An aspartate on a helix, with an arginine right beside it, marked one side of the site. The target was a bacterial polymerase nucleotidyl transferase domain-containing protein, and the binder was a nanobody whose changes were chosen by a script. Every structure and binding effect described here was computed, and none was measured.

The target's sequence was: MIRRRKADTYAALNYTGVEDAMVTRLERAEILSYLHHHRDRLLGQYSLETIGVFGSVARSSYTEDSDVDLVVRFLPGTRRIHALKSALRSELEEAFGRPVQVASEKYIKPYYRSKILSETVYV

The nanobody began as: QVQLQESGGGLVQAGGSLRLSCAASGTSFPINIMGWYRQAPGKERELVASITSGGITNYADSVKGRFTISRDNAKNTVYLQMNSLKPEDTAVYYCAVVVRTSGRYPRTKTYWGQGTQVTVSS

Numbering ran sequentially along each chain, without an antibody scheme, which made that aspartate Asp40. In the starting model, the nanobody's CDR2 lay against its helix. CDR1 and the framework met the target loop carrying Leu75 and Pro76, while CDR3 reached target Glu49, Arg73 and Tyr122.

The first design combined p.Val98Thr and p.Ser102Arg in the nanobody's CDR3. Val98 had rested against target Glu49, while Ser102 had no lasting partner. The pair was predicted to destabilize the complex severely, and the nanobody could no longer be placed reliably. A hydroxyl at position 98 may have been poorly accommodated, but the arginine could equally have been responsible.

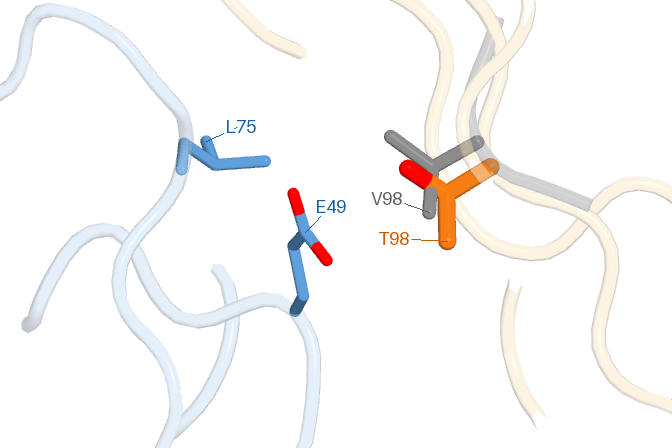
The site of p.Val98Thr, with the old side chain in gray, the new one in orange, and target Glu49 and Leu75 in blue. Each close-up shows one of several predicted models, with close polar atoms joined by dashes; a bond that most other predictions lack is treated as absent in the text.

Next came p.Ile56Gly in CDR2, where the isoleucine had covered target Asp40, Arg41 and Gly44. The calculation strongly disfavored it and gave no trustworthy arrangement of the complex. Glycine probably left that helix surface uncovered, and may also have loosened the loop.

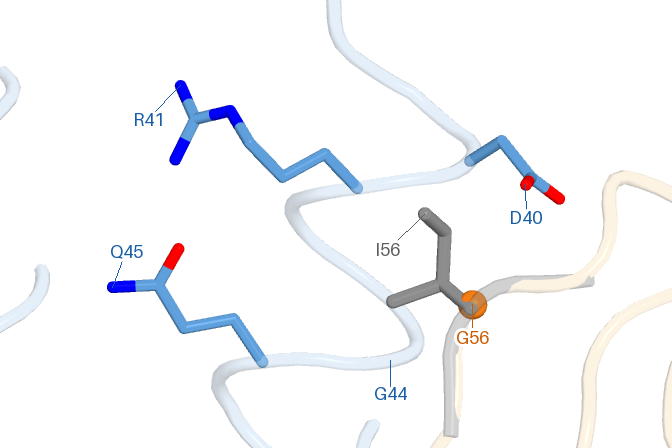
The p.Ile56Gly variant laid onto the earlier design's pose, beside target Asp40, Arg41, Gly44 and Gln45.

The third design, p.Ile56Tyr, replaced the same helix-facing isoleucine. The modelled interface improved greatly, and this became the current lead. Tyr56 lay against target Asp40 and Arg41, and elsewhere binder Arg107 picked up target Tyr122. A plausible reason was shape: a flat ring offered a broad face to the helix, of a kind that often pairs well with arginine.

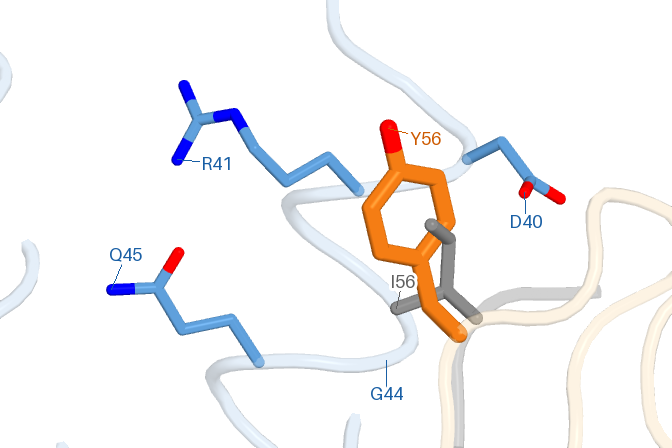
The change p.Ile56Tyr, with target Asp40, Arg41, Gly44 and Gln45.

On that background, p.Ile33Leu in CDR1 was joined by p.Asn58Gly in CDR2. Ile33 had touched target Leu43 and Leu75, and Asn58 had hydrogen-bonded to the backbone of target Gly44. Together they were predicted to weaken binding sharply, leaving no dependable pose. Altered branching among the leucines, removal of the hydrogen-bonding amide, or both could have done it.

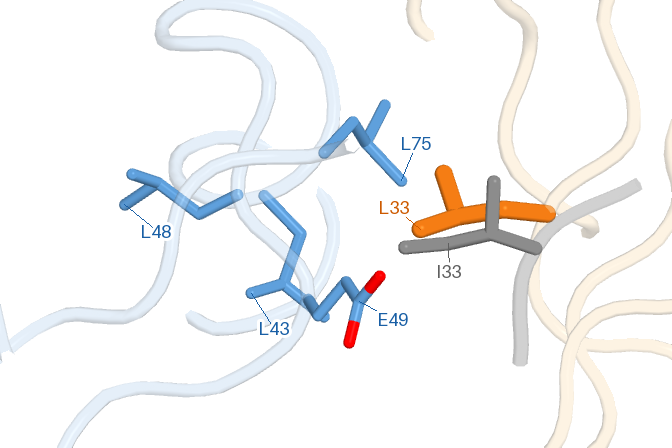
The change p.Ile33Leu among target Leu43, Leu48, Glu49 and Leu75.

The fifth design made p.Val98Phe, at the CDR3 valine that leaned on target Glu49. It was predicted to stabilize the complex and became the current lead. Phe98 kept Glu49 and extended to target Leu75 and Pro76, while binder Trp112 gave up its contact with Pro76. The larger side chain apparently bridged the strand and a nonpolar patch of loop beyond valine's reach.

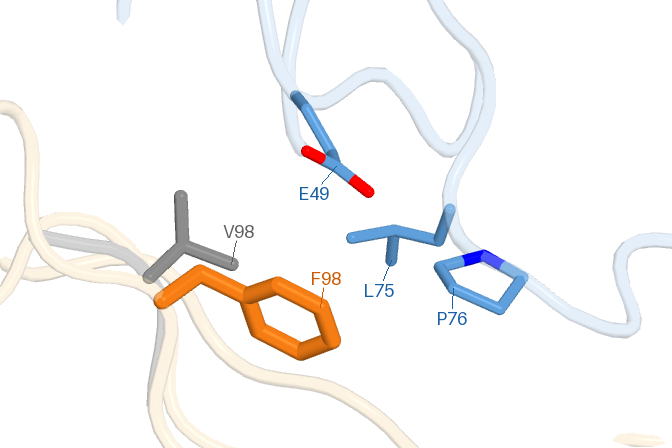
The change p.Val98Phe, with target Glu49, Leu75 and Pro76.

With Tyr56 and Phe98 in the current lead, p.Tyr56Leu exchanged the ring over target Asp40 and Arg41 for a branched aliphatic group. The modelled interface deteriorated badly, and no reliable placement emerged. This suggested that hydrophobicity alone could not stand in for the ring.

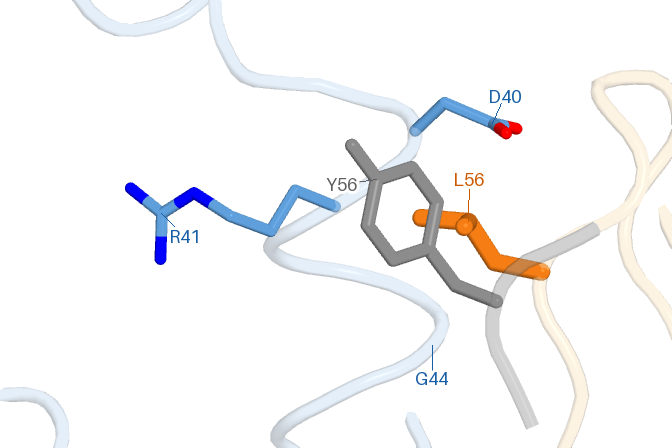
The change p.Tyr56Leu beside target Asp40, Arg41 and Gly44.

Nearby in CDR2, p.Thr52Pro replaced a threonine that had hydrogen-bonded to target Asp40 and nestled against both it and Leu43. The calculation disfavored this design. Pro52 touched target Leu43 and Gly44 but no longer Asp40. Binder Asn58 switched its hydrogen bond from the target's Gly44 backbone to Ser47, and binder Asn32 and Tyr105 found target Arg39 and Ser118, respectively. Those gains seemingly could not repay the loss of the threonine's bond to the aspartate.

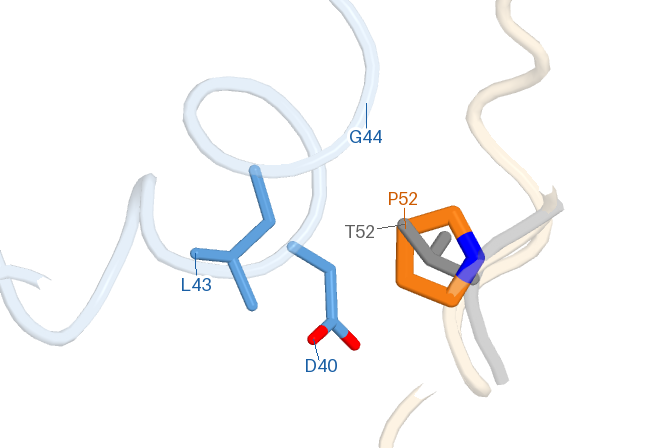
The change p.Thr52Pro, with target Asp40, Leu43 and Gly44.

One residue along, p.Ser53Thr added a methyl group to a serine that only grazed target Asp40. Predicted binding was essentially unchanged, and the current lead stayed. Thr53 was just as marginal a contact, which probably explained the tolerance, although binder Asn58 lost its bond to the backbone of target Gly44.

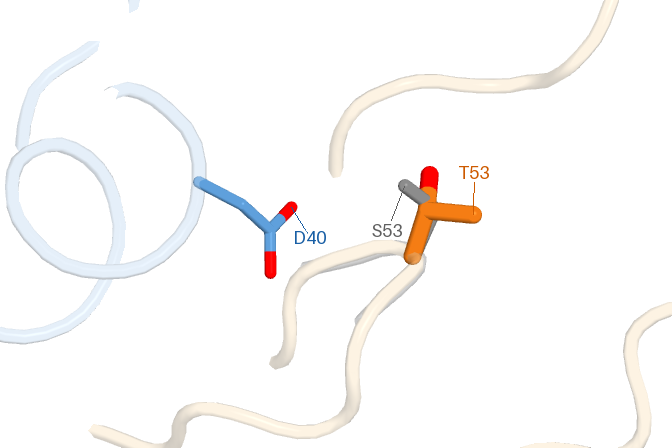
The change p.Ser53Thr near target Asp40.

The ninth design paired p.Thr101Ser with p.Arg107Asp in CDR3, where neither residue held a consistent target contact in the current lead. The calculation favored the pair, and both were carried forward. Neither new side chain engaged the target steadily, but the backbone of binder Pro106 gained a hydrogen bond to target Arg73, while binder Tyr105 left target Leu117. The loop may have settled differently, or a more negative charge may have suited this arginine-rich site. Direct contacts did not explain the gain, and neither change could be credited alone.

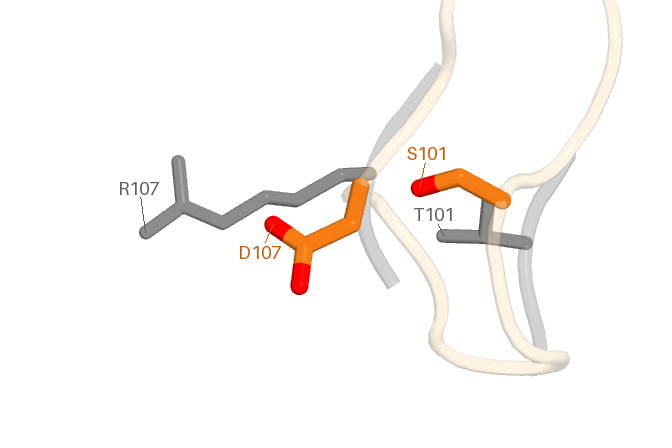
The changes p.Arg107Asp and p.Thr101Ser, with no target residue near enough to draw.

From this new lead came p.Ile33Thr together with p.Tyr56Leu. Ile33 had sat against target Leu75, and Tyr56 against target Asp40 and Arg41. The design was predicted to destabilize the complex greatly. Thr33 still reached Leu75, while Leu56 touched Arg41 and Gly44 but not Asp40. Hydrogen bonds appeared elsewhere, to target Asp40, Arg73 and Val123. However, binder Leu47 lost target Leu75, binder Asn58 lost the backbone of target Gln45, and the salt bridge from binder Asp61 to target Arg80 broke. The missing ring was a likely contributor, with the threonine's share unresolved.

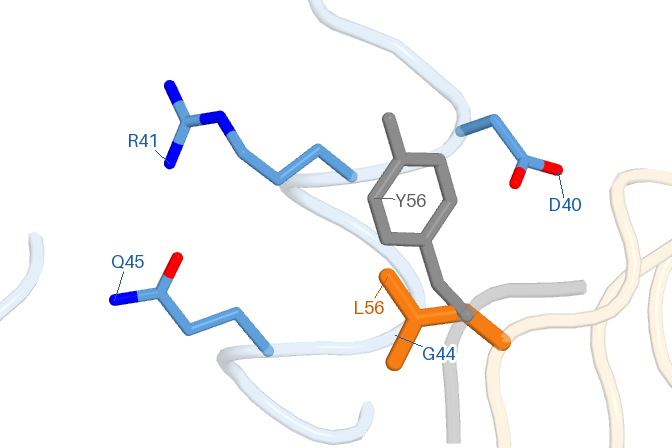
The change p.Tyr56Leu, with target Asp40, Arg41, Gly44 and Gln45.

The following design applied p.Tyr56Leu alone, again replacing the ring on target Asp40 and Arg41. It was predicted to weaken binding by a wide margin. Leucine once more traded Asp40 for Gly44. Binder Leu47, Asn58 and Tyr105 lost their respective contacts with target Leu75, Gln45 and Tyr122, though binder Asn32 gained a hydrogen bond to target Arg39. This change was thus sufficient for a large penalty, perhaps because the ring helped seat the whole nanobody.

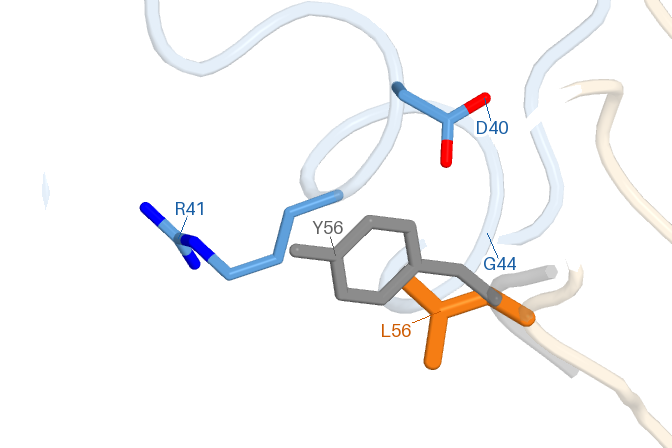
The change p.Tyr56Leu against target Asp40, Arg41 and Gly44.

Then p.Tyr56His put an imidazole where the tyrosine met target Asp40 and Arg41. The calculation had no clear preference, so tyrosine was retained. His56 preserved both contacts and added a hydrogen bond to Asp40, while binder Lys64 came close to the similarly charged target Arg80. A smaller, more polar ring evidently could do much the same job.

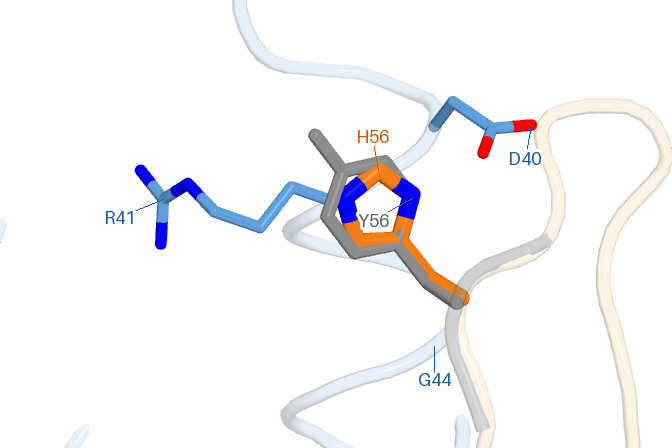
The change p.Tyr56His, with target Asp40, Arg41 and Gly44.

In CDR1, p.Pro30Arg was combined with p.Asn32Ser. Pro30 had no regular partner, and Asn32 only brushed target Arg39. The modelled interface deteriorated. Arg30 found no steady contact, and Ser32 skimmed target Arg39 and Leu43. Farther away, binder Asn58 exchanged its bonds to the backbone of target Gly44 and Gln45 for one to Ser47, binder Tyr105 moved from target Tyr122 to Leu117, and binder Arg100 bonded to the backbone of target Val123. Losing proline's rigidity or adding positive charge might have shifted the fit, but the two changes were not separated.

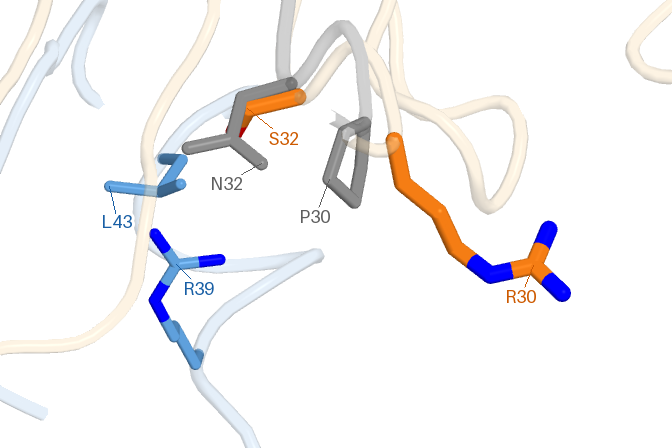
The changes p.Asn32Ser and p.Pro30Arg, with target Arg39 and Leu43.

Another design brought together p.Ile33Leu and p.Thr52Leu. Ile33 had contacted target Leu75, while Thr52 had touched target Leu43 and hydrogen-bonded to Asp40. This was heavily disfavored by the calculation, which yielded no credible docking. A bulkier residue at position 52, unable to bond to the aspartate through its side chain, was a reasonable suspect, though Leu33 could also have contributed.

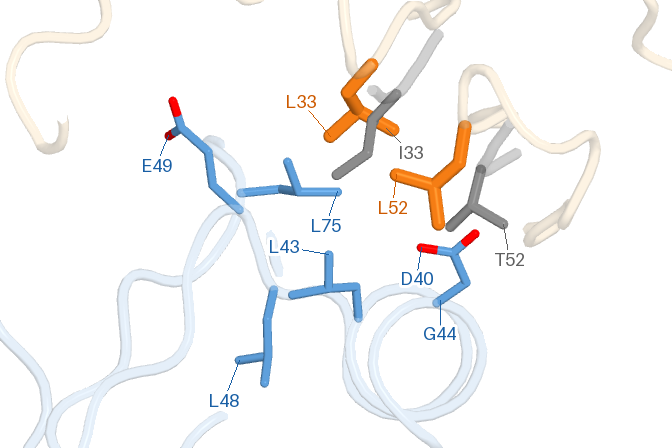
The changes p.Thr52Leu and p.Ile33Leu, with target residues including Asp40, Leu43 and Leu75.

The fifteenth design, p.Tyr56Trp, enlarged the ring lying on target Asp40 and Arg41. It was predicted neither to strengthen nor to weaken binding appreciably, and the current lead stood. Trp56 touched the same residues, suggesting that tyrosine already covered the useful surface.

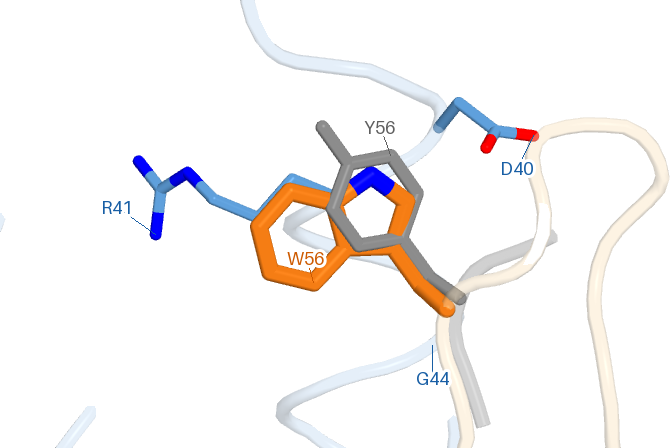
The change p.Tyr56Trp beside target Asp40, Arg41 and Gly44.

The best design overall was therefore the ninth, carrying p.Ile56Tyr, p.Val98Phe, p.Thr101Ser and p.Arg107Asp. The calculation favored it greatly over the start, and its interface was modelled with confidence.

Its sequence was: QVQLQESGGGLVQAGGSLRLSCAASGTSFPINIMGWYRQAPGKERELVASITSGGYTNYADSVKGRFTISRDNAKNTVYLQMNSLKPEDTAVYYCAVFVRSSGRYPDTKTYWGQGTQVTVSS

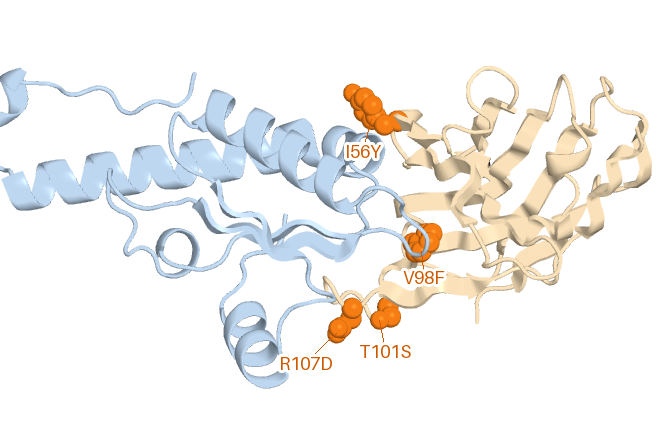
The whole final complex, with the target in pale blue, the binder in pale orange and the side chains that differed from the start as orange spheres.

So what did this target want from a binder? Most clearly, the predictions favored an aromatic ring at binder position 56, over target Asp40 and Arg41, with tyrosine, histidine and tryptophan serving about equally. They also favored phenylalanine at binder position 98, spanning target Glu49, Leu75 and Pro76, and a small hydrogen-bonding threonine at 52, facing Asp40. Binder Ser101 and Asp107 were supported only as a pair.

Around those positions, the preferred model covered the target's Leu75 and Pro76 patch with binder Ile33, Tyr37 and Leu47, and met target Tyr122 with binder Tyr105 and Pro106. Polar links ran from binder Gly54 to target Asp40, from binder Asn58 to the helix backbone, from binder Asp61 to target Arg80, and from binder Thr108 to target Glu49 and Arg73. The predictions argued against glycine or leucine at binder position 56 and proline at 52. Every design that replaced binder Ile33 or Asn58 was also strongly disfavored, but each carried a second change, so keeping those residues remained a cautious inference.